# Substitutions in a nanobody against a YbaB/EbfC family protein

The target, a YbaB/EbfC family nucleoid-associated protein from Candidatus Firestonebacteria: MFDKMKQMYDLQKKAREIKKELEATIVNVEEAGGKIKIAMNGEFKLVSISIDPYFLAPERKIDLENAIKRVISNGVGQSQAASAGKMKELTKGMGLPNF

The starting nanobody, numbered sequentially rather than by an antibody scheme: QVQLVESGGGLVQAGGSLRLSCAASGNLFAVVAMGWYRQTPGSQRELVATITSKTVGTAGNTNYVDSVKGRFTISGDNAKNTVYLQMSSLKPEDTAVYYCNLEQFNFLSGRTYDYWGQGTQVTVSS

Folding the sequences together gives this model.
Amino acid sequence: MFDKMKQMYDLQKKAREIKKELEATIVNVEEAGGKIKIAMNGEFKLVSISIDPYFLAPERKIDLENAIKRVISNGVGQSQAASAGKMKELTKGMGLPNF
Amino acid sequence: QVQLVESGGGLVQAGGSLRLSCAASGNLFAVVAMGWYRQTPGSQRELVATITSKTVGTAGNTNYVDSVKGRFTISGDNAKNTVYLQMSSLKPEDTAVYYCNLEQFNFLSGRTYDYWGQGTQVTVSS
């Protein structure tokens, strides 16, 4: 019983460390020749977005909307891959069945 | 997704022996413990035996309900992701459905989750 509580405490501590590492993992993605750029972290939060003034004209509304959809979709995909890789690295040698 | 498949149950005479097996498959990454529980109709599921997974800096532990100590042994085969319950000196009161349990910690949620097998019937006749 006491060993299980210690194990759970260590696992919770490791979970907090993993969360911090994923927050620090950044992917940079761009679209429209660099006129739209985002940075997304390993927890899928946008850290920054940059939109070139070219897209601020009313006649470019649809192109902007489509470019934003693409850059976010790509950002999620790249962030998911980076997070999976980081998670594998951070949990190496932990939590496997070992009796 | 984690799946547990029990085997090895059946009908045996009092004093006999059986070995139950539970094979775990799926996304096994932070298994905390595995164990065996049993249940008779109209009763709550009862702990029989547990084995804790070793972690860095700790040793695995086994635990048994008093009524089976000295008669049942839980063990694991890490290569097969399988735990066993060796039951000997069986008594009619050991008759029950035996369920395998696996506890797994999820690093993203910070919680443990329980997974259960389908159960295997053990019947001990006098």

The site combines a helical surface near the target's N-terminus, from D3 onward, with helical M87 and T91 and the C-terminal tail, M94 to F99. The binder's CDR3 lies against the helices, and its E103 forms a salt bridge with target K4. CDR1, CDR2 and nearby framework residues hold the tail. Every structure and binding outcome here is a computed prediction, not a measurement.

## V32→H

Binder V32, in CDR1, grazes target K4, Q7, M8 and L11. Owing to V32→H, the complex is predicted to weaken. The candidate cannot be placed reliably on the target, perhaps because an imidazole ring is too bulky for this spot beside the helix.

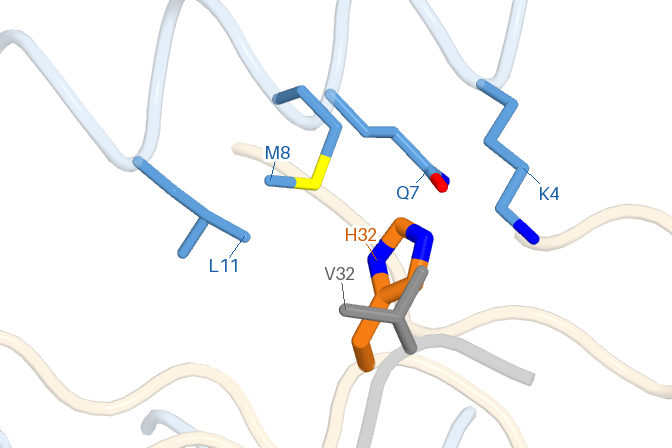
V32→H beside target K4, Q7, M8 and L11, with the old side chain gray, the new one orange and target residues blue. The close-ups each come from a single predicted structure, whose polar contacts are dashed; the text goes by what most predictions agree on, which may be fewer bonds.

## V31→W/K54→Y/G110→N

Binder V31 rests on target P97. K54, in CDR2, pairs backbones with N98 and leans on N98 and F99, while the backbone of CDR3's G110 hydrogen-bonds to Q12. Benchmarked against the running best, this candidate ranks about equally for predicted binding and is not kept.

The pose shifts. W31 covers L96 and P97 and bonds to the G95 backbone, but Y54 leaves the tail for D3 and N110 only brushes Q12 and A15. Binder N78 also loses its bond to the F99 backbone. Gains and losses may cancel.

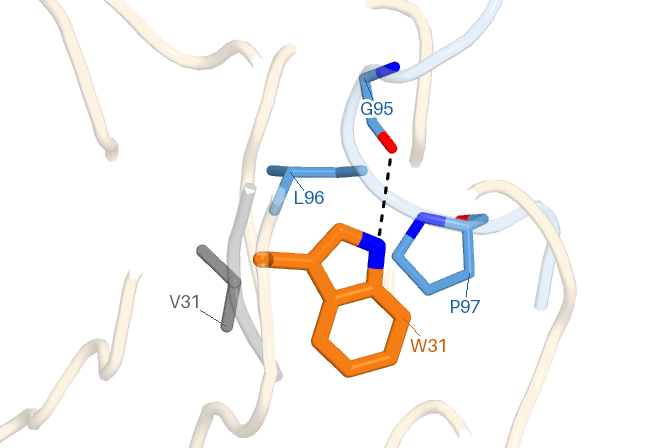
V31→W with target G95, L96 and P97.

## F105→N

Binder F105, in CDR3, lies across target M8, L11, Q12 and A15. Under F105→N, interaction with the target is expected to be disfavoured. No dependable pose emerges. A small polar amide is probably a poor cover for this largely nonpolar stretch of helix.

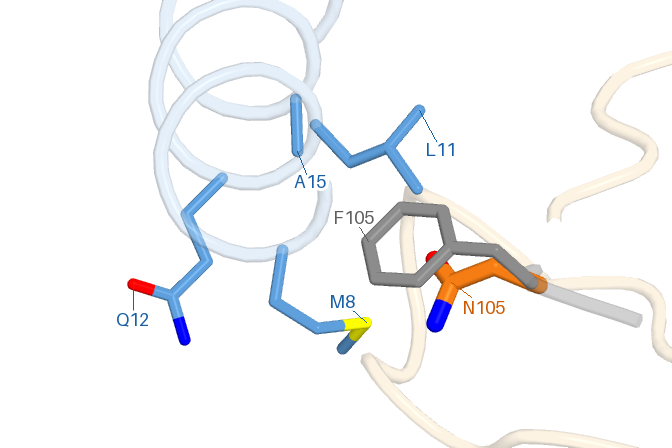
F105→N with target M8, L11, Q12 and A15.

## T52→Q/S53→H/F105→M

In CDR2, T52 skims target F99 and the S53 backbone hydrogen-bonds to Q7; F105 covers the patch around L11. If these substitutions are engineered into the binder, the target is predicted to find it a looser partner. The binding geometry becomes uncertain, and with CDR2 enlarged and the CDR3 ring removed together, this candidate cannot separate the causes.

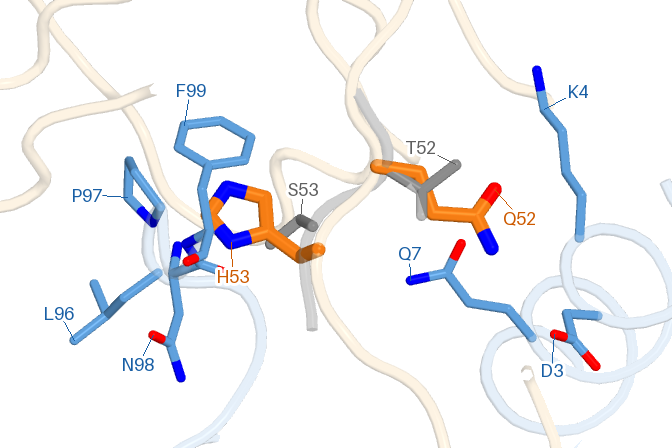
S53→H and T52→Q, laid onto the earlier design's pose, with target D3, K4, Q7 and L96 to F99.

## F105→M

Here only F105, the ring over target M8, L11, Q12 and A15, changes. Owing to F105→M, the modelled complex weakens and has no settled arrangement. Methionine is nonpolar but flexible, so the patch seems to need the ring's flat, rigid shape as well as its hydrophobicity. This substitution could by itself account for the previous result.

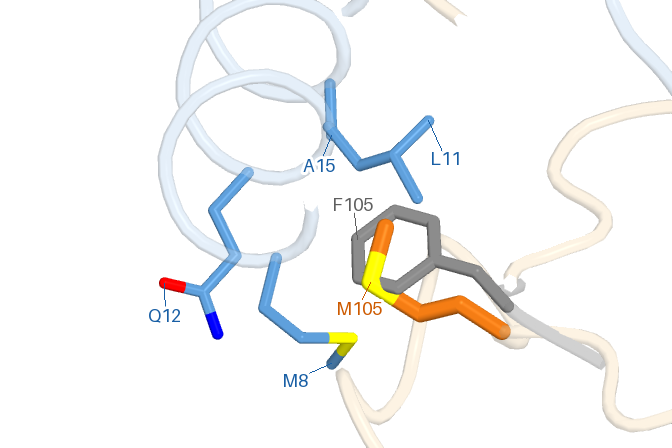
F105→M with target M8, L11, Q12 and A15.

## F29→L/S53→Q/F105→D

Binder F29, in CDR1, lightly contacts target M94 and G95. S53 bonds to Q7, and F105 sits on the helix. Benchmarked against the running best, the candidate ranks lower for predicted binding, with no trustworthy pose. A carboxylate on the nonpolar patch is a plausible cause, though none of the substitutions is isolated here.

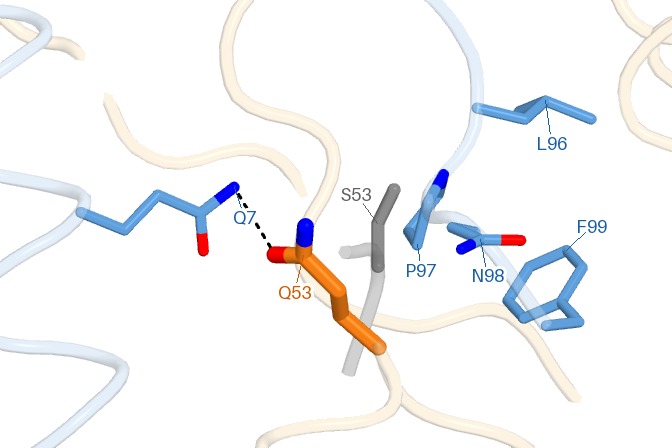
S53→Q with target Q7 and L96 to F99.

## T52→V/F105→W/L108→V

Binder T52 is at the edge of target F99, F105 spans M8 to A15, and CDR3's L108 rests against M87. Under these substitutions, interaction is predicted to be disfavoured. The model finds no convincing placement. Tryptophan keeps an aromatic ring but may be too large; alternatively, the shorter V108 may fall short of M87.

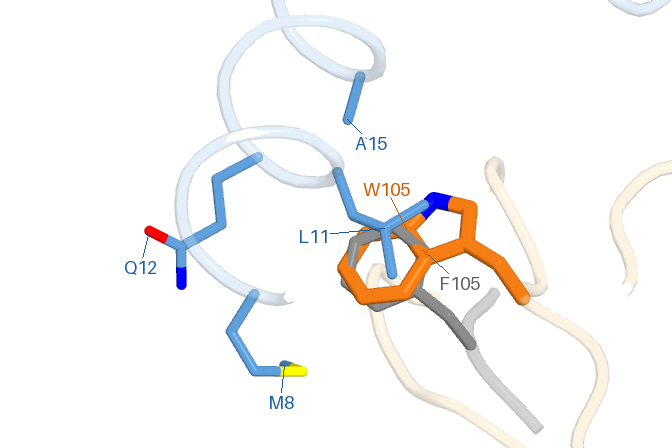
F105→W with target M8, L11, Q12 and A15.

## T55→Y

Binder T55, in CDR2, has no consistent contact with the target. If T55→Y is engineered in, the target is expected to find the binder an essentially unchanged partner. Y55 reaches Q7, L11 and M94, and the contacts do not explain why that brings no gain. The starting design remains the running best.

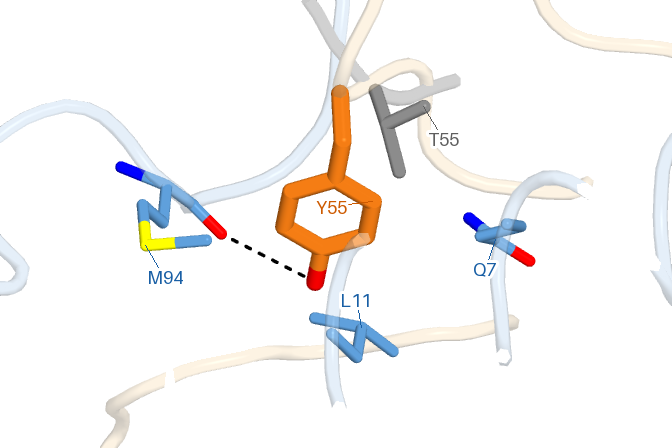
T55→Y with target Q7, L11 and M94.

## F105→D/F107→L/L108→M

Next to F105 on its helical patch, binder F107 bridges target L11, K14, A15 and I18 to T91 and M94, and L108 meets M87. Owing to these substitutions, the complex is predicted to weaken. Its pose is unresolved. Losing the F105 ring is probably enough, so little can be concluded about L107 or M108.

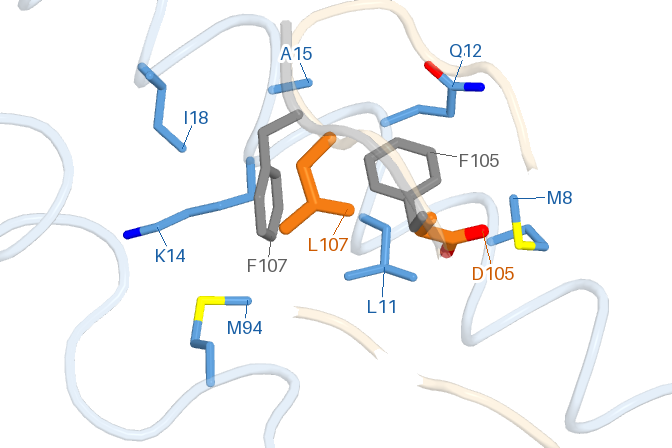
F107→L and F105→D, laid onto the earlier design's pose, with target M8, L11, Q12, K14, A15, I18 and M94.

## F29→Y/V32→D/S53→Y

Binder F29 and V32 make glancing contacts with the target's tail and first helix respectively, and S53 bonds to Q7. Benchmarked against the running best, this candidate ranks lower for computed binding and cannot be positioned with confidence. A charge near M8 and L11 or crowding by Y53 could be responsible, and Y29 cannot be excluded.

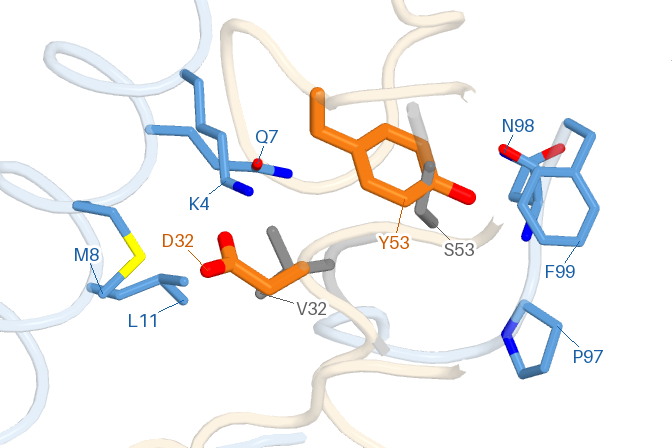
S53→Y and V32→D, laid onto the earlier design's pose, with target K4, Q7, M8, L11 and P97 to F99.

## F107→I

Binder F107 lies among target L11, K14, A15, I18, T91 and M94. Under F107→I, predicted interaction is about unaffected, and the substitution is not carried forward. I107 retains only A15, I18 and M94, while binder S53 gains contact with F99 and V56 with Q7. A branched nonpolar side chain apparently suffices here, perhaps helped by those CDR2 gains.

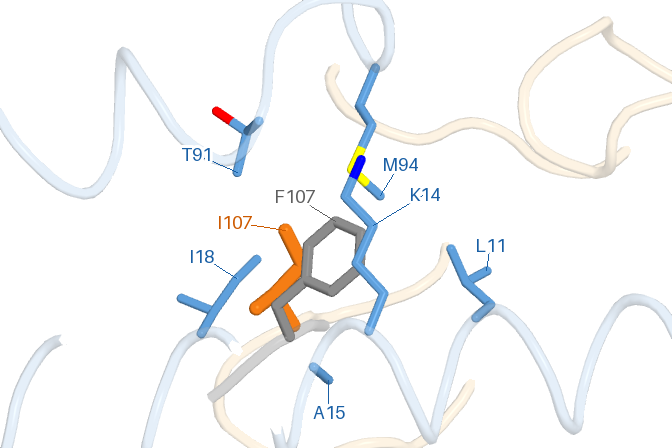
F107→I with target L11, K14, A15, I18, T91 and M94.

## V32→T

Binder V32 sits loosely against target K4, Q7, M8 and L11. If V32→T is engineered in, the target is predicted to find the binder a tighter partner, and this candidate becomes the running best.

T32 settles against Q7 and hydrogen-bonds to it through its own backbone, while binder N81 picks up P97. Threonine keeps valine's compact, branched shape, which histidine and aspartate lack, and its added polarity may suit the neighbouring glutamine.

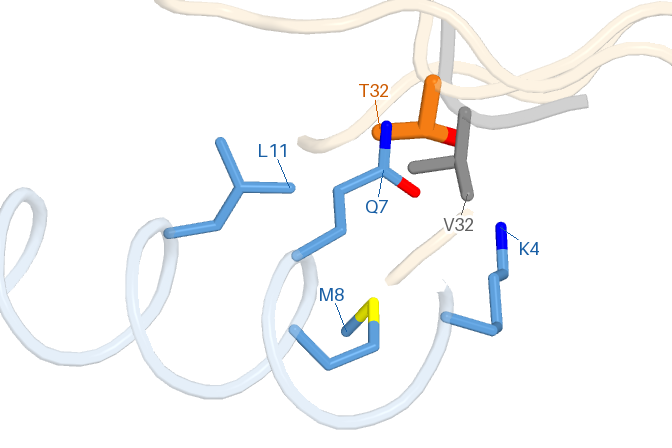
V32→T with target K4, Q7, M8 and L11.

## F29→L

In the T32 design, binder F29 makes a backbone-to-backbone hydrogen bond with target G95. Owing to F29→L, the predicted complex strengthens greatly, and L29 joins T32 in the running best.

L29 nestles against T91 and M94. Binder A30 now pairs backbones with M94, and L28 and S53 both meet P97, although the T32 bond to Q7 and the N81 contact disappear. The smaller aliphatic side chain probably lets CDR1 fit more closely along the tail. The same substitution appeared earlier with S53→Q/F105→D, which may have masked its value.

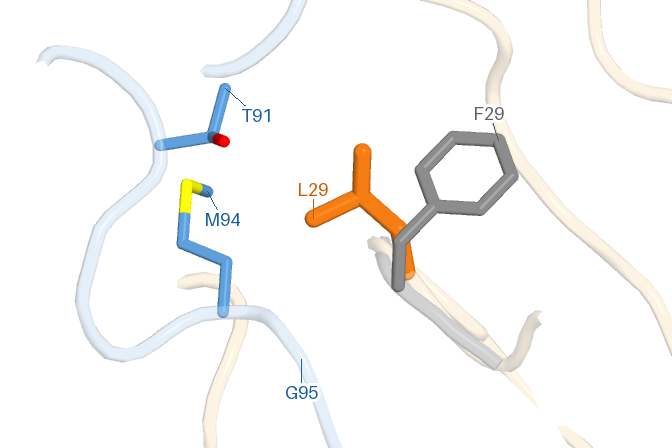
F29→L with target T91, M94 and G95.

## V56→L

Binder V56, in CDR2, touches target L11. Benchmarked against the running best, V56→L ranks about equally for predicted binding and is set aside. Leucine extends the contact to D10 and M94, so there is room for it, but the extra reach alone appears to add little.

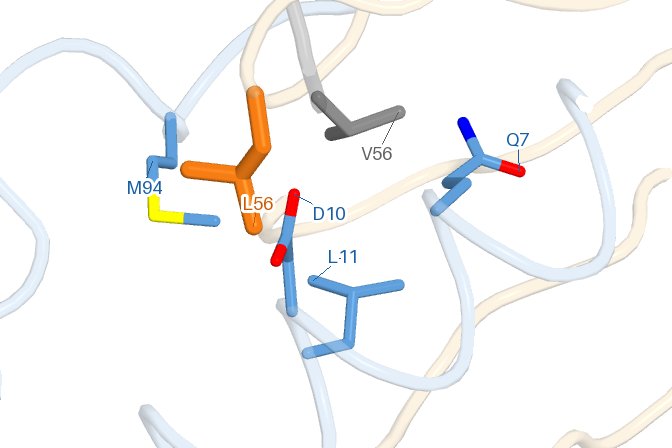
V56→L with target Q7, D10, L11 and M94.

## T32→N/V56→A/G110→D

Binder T32 lies against target Q7, V56 touches L11, and the G110 backbone bonds to Q12. Under these substitutions, interaction is predicted to be strongly disfavoured, and no reliable pose remains. Asparagine gives up the branched shape at 32, alanine offers L11 less surface, and aspartate adds a charge beside the helix. Any of these could contribute.

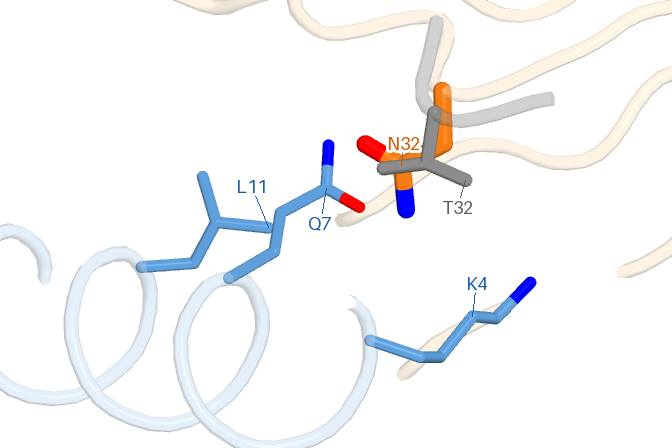
T32→N with target K4, Q7 and L11.

## T55→I/V56→L/G110→R

In the running best, binder T55 hydrogen-bonds to the backbone of target L96, V56 meets L11, and G110 bonds to Q12. If these substitutions are engineered in, the target is expected to find the binder a tighter partner. All three are carried forward.

I55 trades the hydrogen bond for contact with Q7 and M94, and L56 covers D10, L11 and M94. R110 keeps the backbone bond to Q12 and lies along A15 and R16, presumably using its long aliphatic stem. Binder S53 loses contact with P97, and K54 no longer leans on N98. Since V56→L alone was neutral, the gain probably involves I55, R110 or the combination.

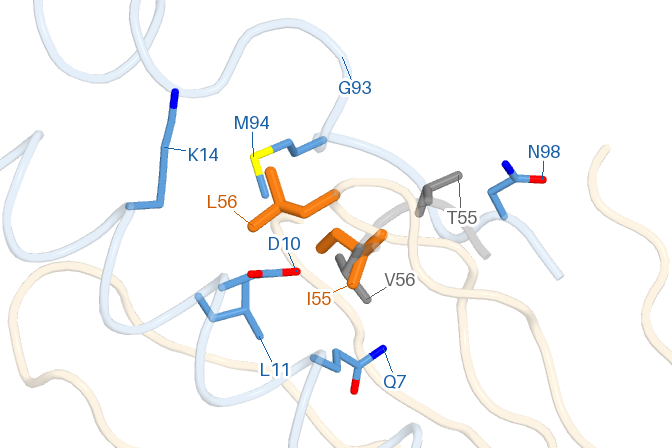
T55→I and V56→L with target Q7, D10, L11, K14, G93, M94 and N98.

## F105→T

Binder F105 still covers target M8, L11, Q12 and A15. Owing to F105→T, the complex is predicted to weaken sharply, leaving no credible pose. Threonine is probably too small and polar to span the patch, and the gains elsewhere do not make up for it.

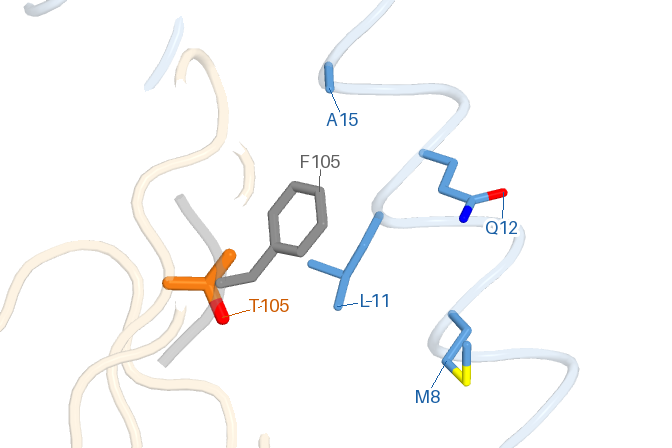
F105→T with target M8, L11, Q12 and A15.

## I51→R/K54→S/L56→I

Binder I51 and K54 both contact target F99, K54 pairs backbones with N98, and L56 covers D10, L11 and M94. Benchmarked against the running best, this candidate ranks far lower for predicted binding.

R51 stays on F99 and bonds to the N98 backbone, but S54 leaves the tail and merely brushes Q7, and I56 loses D10. Binder M34 loses F99, and S53 its bond to N98. In CDR1, L28 moves from P97 to L96, while V31 gains L96 and a backbone bond with G95. A disturbed grip on the end of the tail is the likely cost, though no single substitution can be blamed.

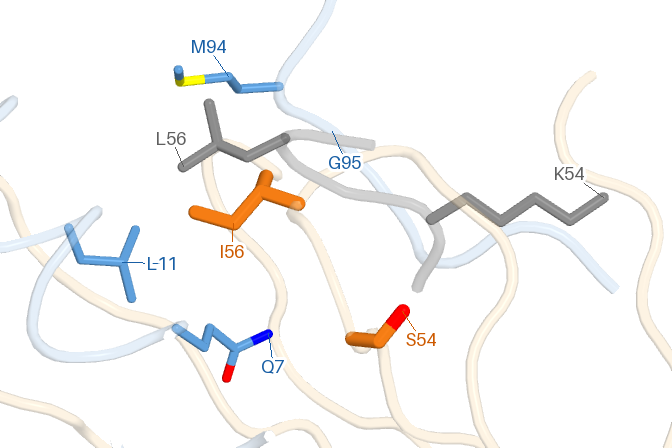
L56→I and K54→S, with the old binder laid onto the new pose, beside target Q7, L11, M94 and G95.

## F29→L/V32→T/T55→I/V56→L/G110→R

The best design overall carries these five substitutions. Its modelled interface is confident, and its predicted binding is far better than that of the start.

Its sequence: QVQLVESGGGLVQAGGSLRLSCAASGNLLAVTAMGWYRQTPGSQRELVATITSKILGTAGNTNYVDSVKGRFTISGDNAKNTVYLQMSSLKPEDTAVYYCNLEQFNFLSRRTYDYWGQGTQVTVSS

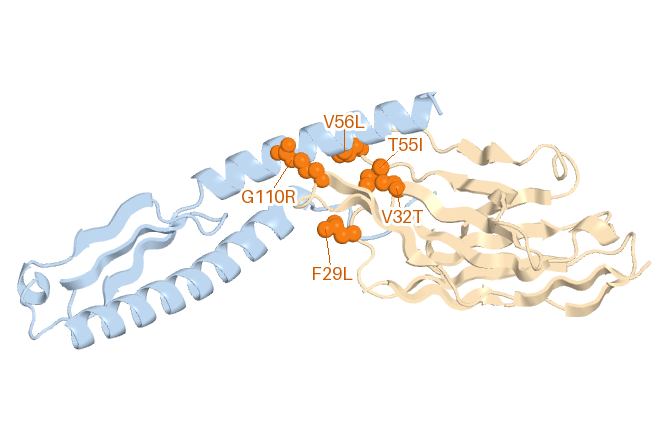
The whole final complex, with the target pale blue, the binder pale orange and the side chains that differ from the start as orange spheres.

## What the target wants from a binder

On the helices, the predictions favour phenylalanine at binder position 105, over target M8, L11, Q12 and A15. Asparagine, methionine and threonine each cost predicted binding alone, and aspartate and tryptophan appear only in lower-ranked combinations. Position 107 is more forgiving, accepting phenylalanine or isoleucine against A15, I18 and M94. Position 32 favours compact threonine beside Q7, and histidine is best avoided there.

Around target M94, the predictions favour aliphatic side chains, most clearly leucine at binder 29. I55 and L56 are supported as a set with R110, which lies along A15 and R16. Extra contact alone is not enough, as Y55 shows.

At the end of the tail, the favoured design surrounds target F99 with binder M34, I51, S53, K54 and V83, and holds N98 through hydrogen bonds from S53, K54 and N78. It also retains E103 against K4, N61 against D3 and L108 against M87, though none of these is tested alone. Enlarging S53, placing aspartate at 32 or 110, and changing I51 and K54 together all warrant caution, since each occurs only in combinations predicted to bind more weakly.